Designing a nanobody against a nuclear transport factor 2 family protein

A glutamate on a target loop stands out at this site, offering a binder both a negative charge and a partner for hydrogen bonds. The target is a nuclear transport factor 2 family protein from Flavobacteriaceae, and the binder is a nanobody. All structures and effects on binding here are computed from a model of the interface, not measured.

Target sequence: MNPKKVLAKKYFIAFHNGNINEVHSYLTEDCMVQYGIEKPIKAREFFKQTAVMISTLKFETRNFYTSPNSNKVLVDFSYTTPNTEKDTSKTIDAIDIISFDRNNKIKNITVIPNQ

Starting nanobody: QVQLQESGGGLVQAGGSLRLSCTASGRTSSINVMGWFRQAPGKDREFVAAIYTSSGISDNAGSVKGRFTISRDNAKNTVYLQMNSLKPEDTAVYYCAAQRTFVLRTEEQYSYWGQGTQVTVSS

Backbone model:
């Protein structure tokens, strides 16, 4: 049993519910977020700036993967953009790579979108 | 790659208006945010406005709130900056920028930049 898988699930549920204080309780103070190959940004700044946009998205979580002794959990999910007058919604598949420190806090979140 | 082309800059008297345009070409399907930064002589480049291409949610710097409006036309891969009630302190080179992430105000998250267009506001 890898407790990091349970923690990653709790993080994702808190994130989906917009419970930002709970999200931060799972993170290290210096946790970084990286989208694709872009420059990492502090997680506190990422969630601060993206909260409004995230509230317009629908998330579907499919599976959590890890291996024995790994400090990482991979999350298979998608997010769906809202319909607008000129644009139909689209669904983007993605993988989160969630990395933990020795105290079971999330120290890095890398988002790998499909396209 | 994504290429950005600004247009609409020029000379205008204080109190006047200009509309800047920025058209994206290339692999634009990965672009989630487009926006504008500006750099006045001797100053650091600063955030002006940005918009999510998917939702149209936008954000403006406090210094231009109520005077500048960003909008989008996704069919043309174009964003517009409508600049009203222009002041001499708005004089700057205006840069269109785009990113594949979702972080509107953070310059370092913008991977694609236009060459800039000069806006000069005379008193």
């Amino acid at each position: 049993m890898n407790p990091k898988k349970v923690l990653a699930k709790k993080y994702f549920i808190a994130f989906h519910n917009g419970n930002i204080n709970e999200v931060h309780s799972y993170l290290t103070e210096d946790c970084m977020v990286q989208y694709g190959i872009e420059k990492p940004i502090k997680a506190r700044e990422f969630f601060k700036q993206t909260a409004v946009m995230i509230s317009t998205l629908k998330f579907e979580t499919r599976n959590f993967y890890t291996s024995p002794n790994s400090n990482k959990v991979l999350v298979d999910f998608s997010y769906t953009t809202p319909n607008t007058e000129k644009d139909t919604s689209k669904t983007i598949d993605a993988i989160d790579i969630i990395s933990f420190d020795r105290n079971n806090k999330i120290k890095n979140i890398t988002v790998i979108p499909n396209q | 790659q994504v290429q950005l082309q600004e247009s609409g800059g020029g000379l205008v008297q204080a109190g006047g208006s200009l509309r800047l345009s920025c058209t994206a070409s290339g692999r634009t399907s990965s672009i989630n945010v487009m926006g504008w930064f500006r750099q006045a002589p001797g100053k650091d480049r600063e955030f002006v406005a940005a918009i999510y291409t998917s939702s149209g949610i936008s954000d403006n710097a406090g210094s231009v709130k109520g005077r500048f409006t960003i909008s989008r036309d996704n069919a043309k891969n174009t964003v517009y900056l409508q600049m009203n009630s222009l002041k001499p302190e708005d004089t700057a080179v205006y840069y269109c920028a785009a990113q594949r992430t979702f972080v509107l105000r953070t310059e370092e998250q913008y991977s694609y930049w236009g060459q800039g267009t000069q806006v000069t506001v005379s008193s």

Numbering runs sequentially along each chain rather than by an antibody scheme, and residues belong to the nanobody unless marked as the target's. At the start, the third binding loop, CDR3, meets that glutamate, target Glu38, and spreads across target Tyr35, Ile41, Phe46, Gln49 and Met53. CDR2 rests on target Val52, Met53 and Thr81, while the framework reaches target Asp87. Each trial mutates the best design so far, called the template.

Problem 1. Is Ser111 to Leu, in CDR3, better than the template, worse, or the same?

Solution. Worse, by prediction. Ser111 forms a hydrogen bond with target Glu38, which leucine only grazes. A hydrocarbon side chain cannot donate that bond, which probably explains the loss. Serine stays.

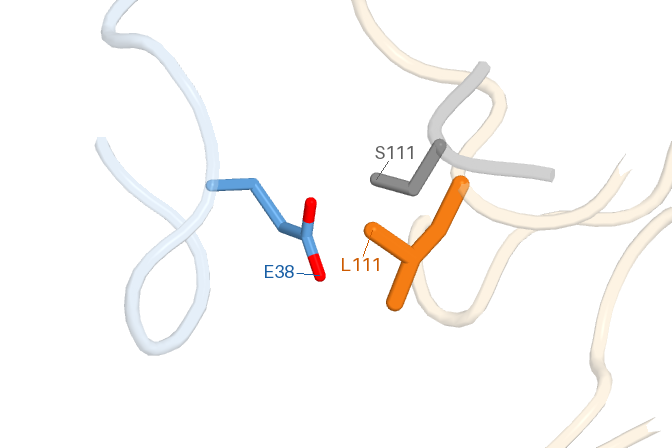
Ser111 to Leu beside target Glu38, with the old side chain gray, the new one orange and the target blue. Throughout, dashed lines are the polar contacts of just the one model drawn; only those that persist from model to model count as bonds in the text.

Problem 2. Does pairing Tyr52 to Asn in CDR2 with Thr101 to Gln in CDR3 help or hurt binding?

Solution. It is predicted to hurt badly. Tyr52 lies against target Met53, and Thr101 against target Tyr35 and Glu38, but the variant cannot be placed reliably on the target. Removing an aromatic ring from a greasy methionine may be costly, though either mutation could be responsible. Neither is kept.

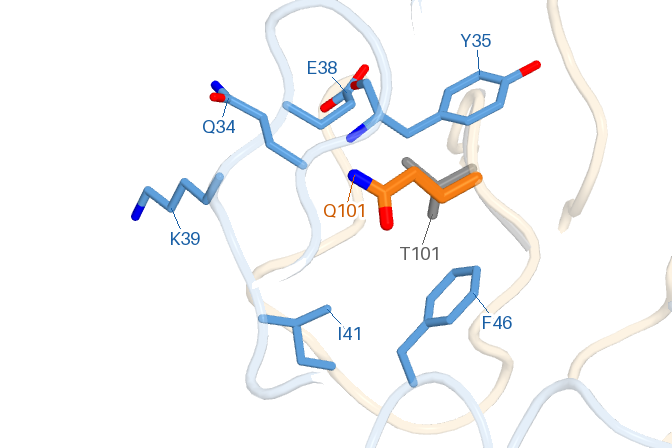
Thr101 to Gln with target Tyr35, Glu38, Ile41 and their neighbours.

Problem 3. Imagine a nanobody differing from the template only by Asn32 to Ser, in CDR1. How would its affinity compare?

Solution. Its predicted affinity is lower. Asn32 brushes Tyr35 on a target strand, while the shorter serine has no lasting contact. So faint a touch hardly explains the result, and asparagine may also help shape its own loop. It stays.

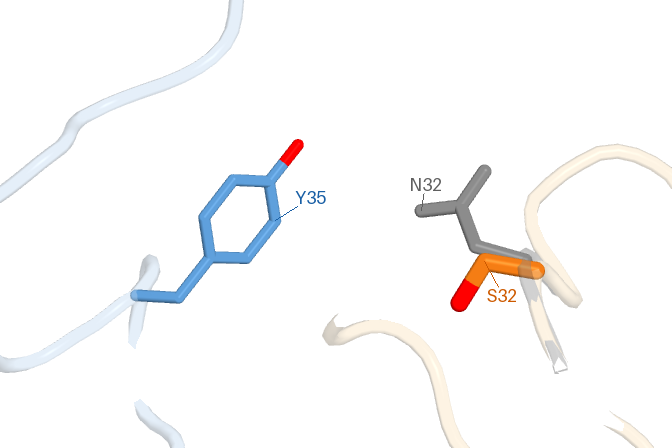
Asn32 to Ser with target Tyr35.

Problem 4. What does Thr101 to Gly, in CDR3, do to target engagement?

Solution. Little change is predicted. Threonine's packing against target Tyr35 and Glu38 fades to a light touch, while neighbouring Arg100 gains a backbone hydrogen bond with target Glu38. The gain may offset the loss. The template is unchanged.

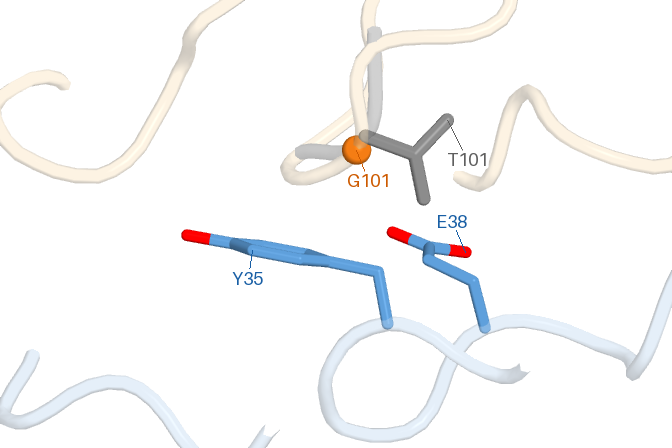
Thr101 to Gly with target Tyr35 and Glu38.

Problem 5. Would passing over the CDR3 pair Thr101 to Lys and Val103 to Glu mean missing a better binder?

Solution. No, predicted binding declines sharply. Thr101 sits against target Tyr35 and Glu38, and Val103 nestles among target Ile41, Phe46 and Gln49. The variant has no trustworthy bound arrangement. Putting a charge into valine's largely hydrophobic patch is a plausible cause, but the long lysine could also contribute. Both are discarded.

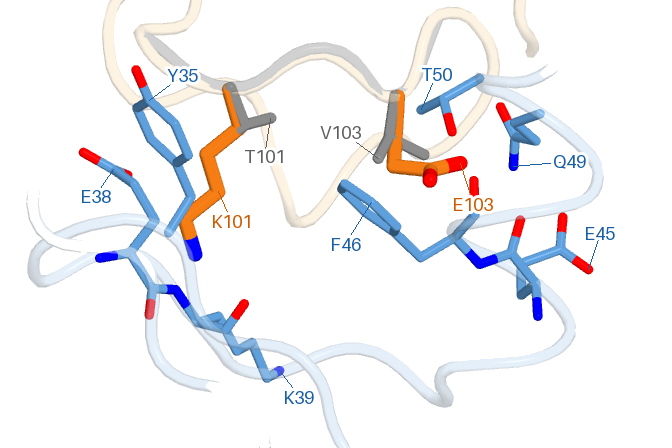
Thr101 to Lys and Val103 to Glu, overlaid on the template's pose, with target Tyr35, Glu38, Phe46 and Gln49.

Problem 6. Would Asn32 to Ile, in CDR1, bind more weakly than the template, or more strongly?

Solution. More weakly, according to the prediction. Isoleucine turns a glancing touch on target Tyr35 into packing, and Ser55 and Phe102 gain contact with target Met53 and Thr50, respectively. These additions do not explain the decline, though the position may prefer asparagine's polar amide. Asn32 stays.

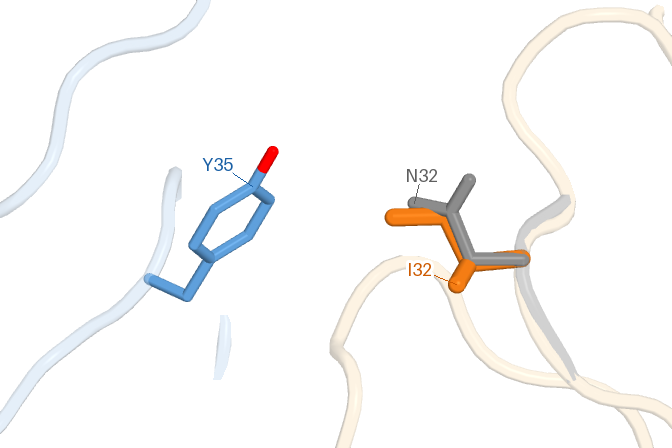
Asn32 to Ile with target Tyr35.

Problem 7. Is Gln99 to Ser, in CDR3, better than the template, worse, or the same?

Solution. Better, by prediction, and Ser99 joins the template. Neither residue holds a steady contact with the target, so contacts offer no explanation. A smaller side chain near the base of CDR3 might let the loop settle more comfortably.

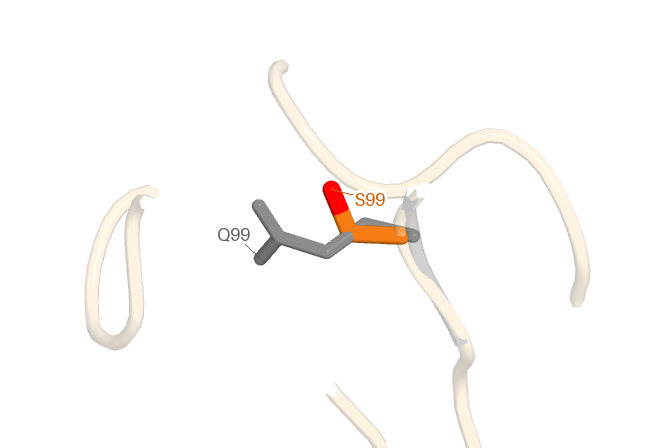
Gln99 to Ser, with no target residue near enough to draw.

Problem 8. Does pairing Tyr52 to Trp in CDR2 with Thr101 to Gly in CDR3 help or hurt binding?

Solution. It is predicted to help, and both mutations enter the template. Tryptophan still leans on target Met53 but gives up the hydrogen bond that tyrosine makes to the backbone of target Gln49. Glycine only skims target Tyr35 and Glu38, where threonine packs. Arg100 trades its salt bridge with target Glu38 for a backbone hydrogen bond, Ser99 gains a hydrogen bond to the same glutamate, and Ser30 settles against target Gln115.

The broad indole may suit the methionine, and glycine may let CDR3 adjust around the glutamate. Neither earns the credit alone, since glycine is neutral in trial 4, before Ser99 is present, and tryptophan is not tested by itself.

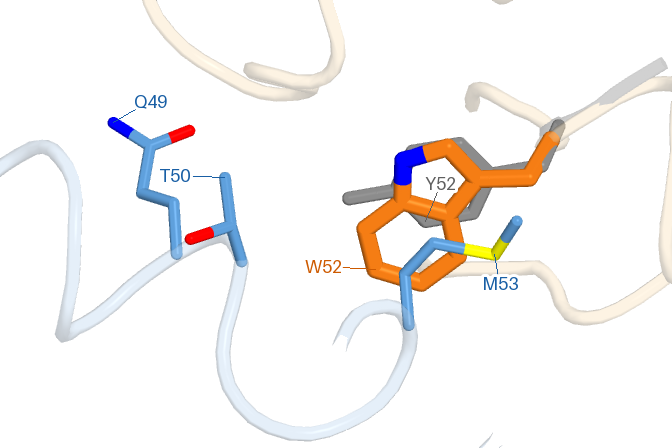
Tyr52 to Trp with target Gln49, Thr50 and Met53.

Problem 9. Imagine the template with Asn32 to Phe in CDR1 and Trp52 to Met in CDR2. How would its affinity compare?

Solution. Its predicted affinity is far lower. Asn32 lightly touches target Tyr35 and Gln115, whereas phenylalanine presses on target Ile92. Met52 keeps the contact with target Met53, but Ser99 loses its hydrogen bond to target Glu38. Bulk at 32, loss of the ring at 52, or both may shift the fit. Neither is kept.

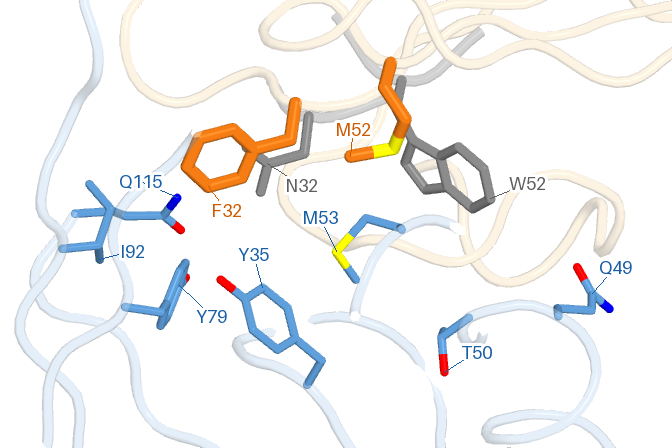
Asn32 to Phe and Trp52 to Met with target Tyr35, Met53, Ile92 and Gln115.

Problem 10. What does Gly101 to Pro, in CDR3, do to target engagement?

Solution. Much weaker engagement is predicted. Proline restores packing on target Tyr35 and Glu38, and Arg100 gains contact with that tyrosine and recovers its salt bridge. However, target Glu38 loses the hydrogen bond from Ser99 and the backbone hydrogen bond with Arg100, which also leaves target Ile37. Proline's rigid ring probably prevents the loop shape that supports those bonds. Glycine stays.

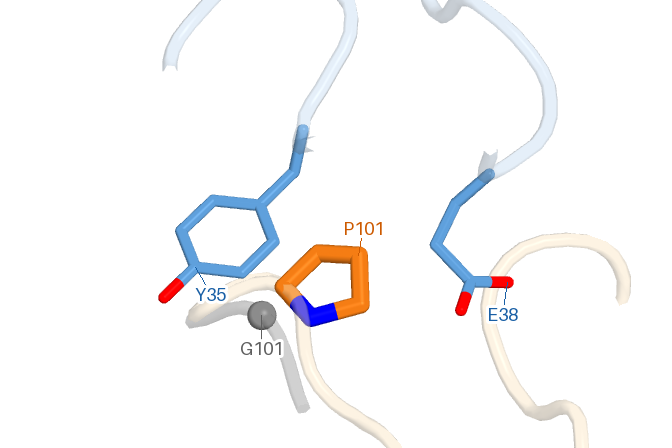
Gly101 to Pro with target Tyr35 and Glu38.

Problem 11. Would passing over Tyr110 to His, in CDR3, mean missing a better binder?

Solution. No, it is predicted to bind about the same. Either ring merely grazes target Glu38, suggesting a peripheral position with some freedom. The template keeps tyrosine.

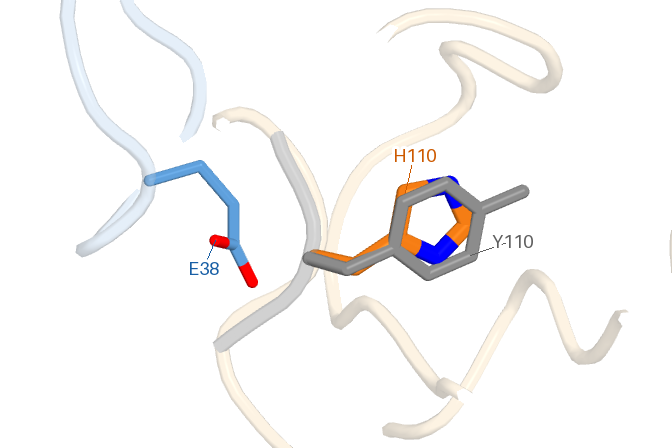
Tyr110 to His with target Glu38.

Problem 12. Would Trp52 to Tyr in CDR2, together with Leu104 to Pro in CDR3, bind more weakly or more strongly?

Solution. Probably neither, as the predictions are roughly equal. Tyrosine covers target Met53 as tryptophan does. Position 104 exchanges a backbone hydrogen bond with target Gln49 for packing, consistent with proline's lack of an amide hydrogen, and Ile57 loses contact with target Val52. Both mutations may be tolerated, or their effects may cancel. The template stands.

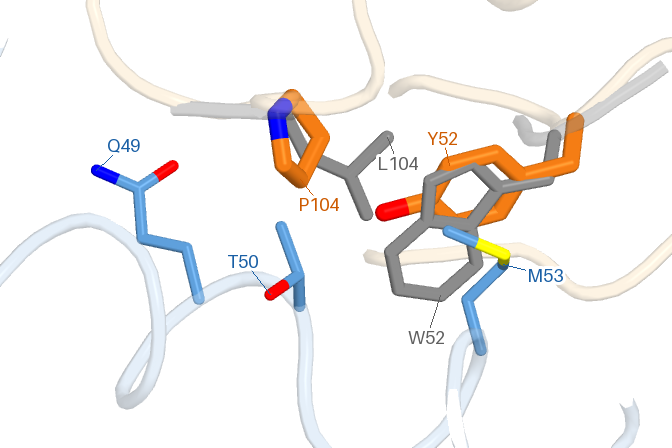
Trp52 to Tyr and Leu104 to Pro with target Gln49, Thr50 and Met53.

Problem 13. Is Asn32 to Arg, in CDR1, better than the template, worse, or the same?

Solution. Far worse, by prediction. Where asparagine just brushes target Tyr35 and Gln115, arginine lies against that tyrosine and hydrogen-bonds to it and to target Tyr79. The new contacts do not account for the drop. Housing a long, charged side chain here may cost more than they repay. Asn32 stays.

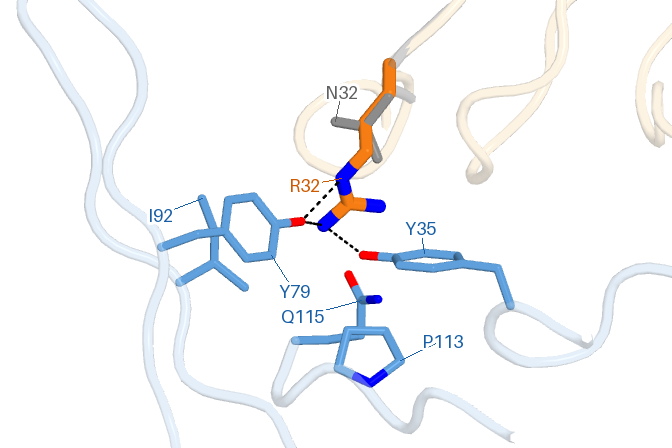
Asn32 to Arg with target Tyr35, Tyr79, Ile92 and Gln115.

Problem 14. Does pairing Ser29 to Thr in CDR1 with Ser54 to Gln in CDR2 help or hurt binding?

Solution. Neither, in the prediction. Ser29 has no stable contact, while Thr29 makes a backbone hydrogen bond with target Lys90. Gln54 keeps serine's contact with target Thr81 and also reaches that lysine, and Trp52 gains contact with target Thr50. The added polar contacts may be worth little more than the water they displace. The template is unchanged.

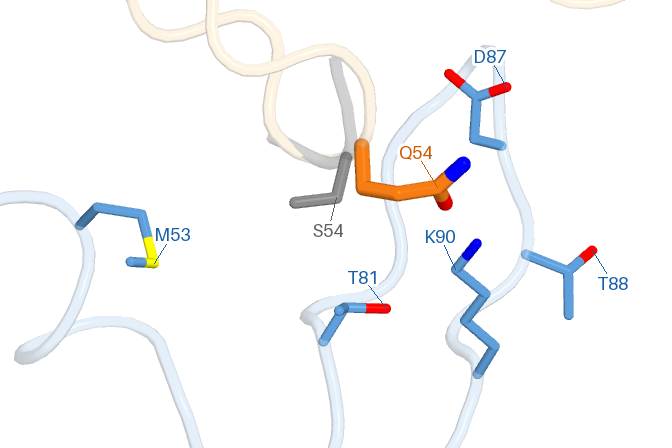
Ser54 to Gln with target Met53, Thr81, Asp87 and Lys90.

Problem 15. Imagine the template with Ser99 to Arg and Thr106 to His, both in CDR3. How would its affinity compare?

Solution. Its predicted affinity is far lower. Ser99 hydrogen-bonds to target Glu38, while Thr106 rests on target Ile41 and hydrogen-bonds to target Gln49. The variant's placement is too uncertain to read new contacts. Both mutations replace small hydroxyl-bearing residues with bulkier ones, so crowding at either site is plausible. Neither is kept.

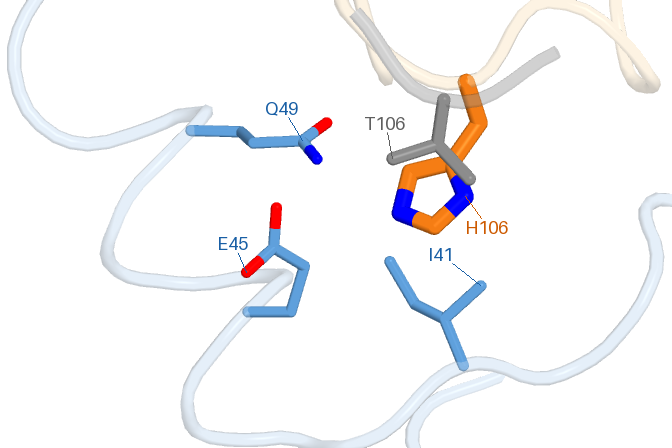
Thr106 to His with target Ile41, Glu45 and Gln49.

Problem 16. What does Ser30 to Thr, in CDR1, do to target engagement?

Solution. Little change is expected. Serine's packing on target Gln115 loosens with threonine, while Arg100 gains packing on target Glu38. The extra methyl group seems tolerated but brings no clear benefit, so serine stays.

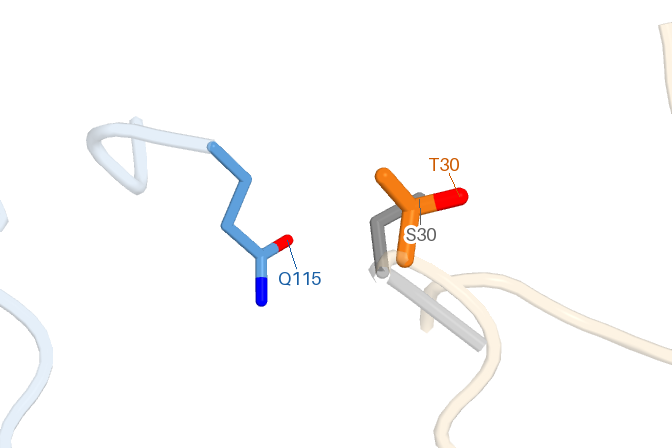
Ser30 to Thr with target Gln115.

The best design overall is the template from trial 8, carrying Tyr52 to Trp, Gln99 to Ser and Thr101 to Gly. It is predicted to be far better than the start, and its interface is modelled with confidence.

Final nanobody: QVQLQESGGGLVQAGGSLRLSCTASGRTSSINVMGWFRQAPGKDREFVAAIWTSSGISDNAGSVKGRFTISRDNAKNTVYLQMNSLKPEDTAVYYCAASRGFVLRTEEQYSYWGQGTQVTVSS

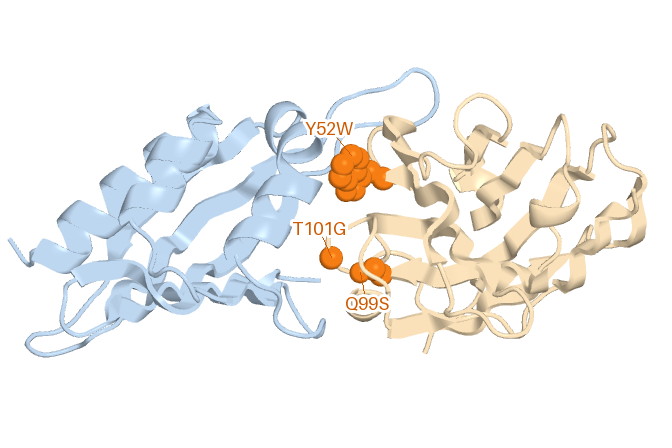
The whole final complex, with the target pale blue, the nanobody pale orange and the side chains that differ from the start as orange spheres.

The predictions favor a CDR3 that surrounds target Glu38 with hydrogen bonds, from small hydroxyl side chains at 99 and 111 and through the backbone at Arg100, with a flexible glycine at 101. They pair this with hydrophobic packing: Phe102 on target Tyr35, Met53 and Tyr79, Val103 among target Ile41, Phe46 and Gln49, and an aromatic ring at 52 over target Met53. Positions 104 to 106 hydrogen-bond with target Gln49, and framework Arg72 and Asn74 hold target Asp87, although these last two, like Phe102, are never varied.

The predictions also favor keeping asparagine at 32, even over side chains that touch more of the target. They argue against leucine at 111 and proline at 101. With less certainty, because the mutations come in pairs, they discourage losing the ring at 52, a charge at 103, long side chains at 101, and bulk at 99 or 106.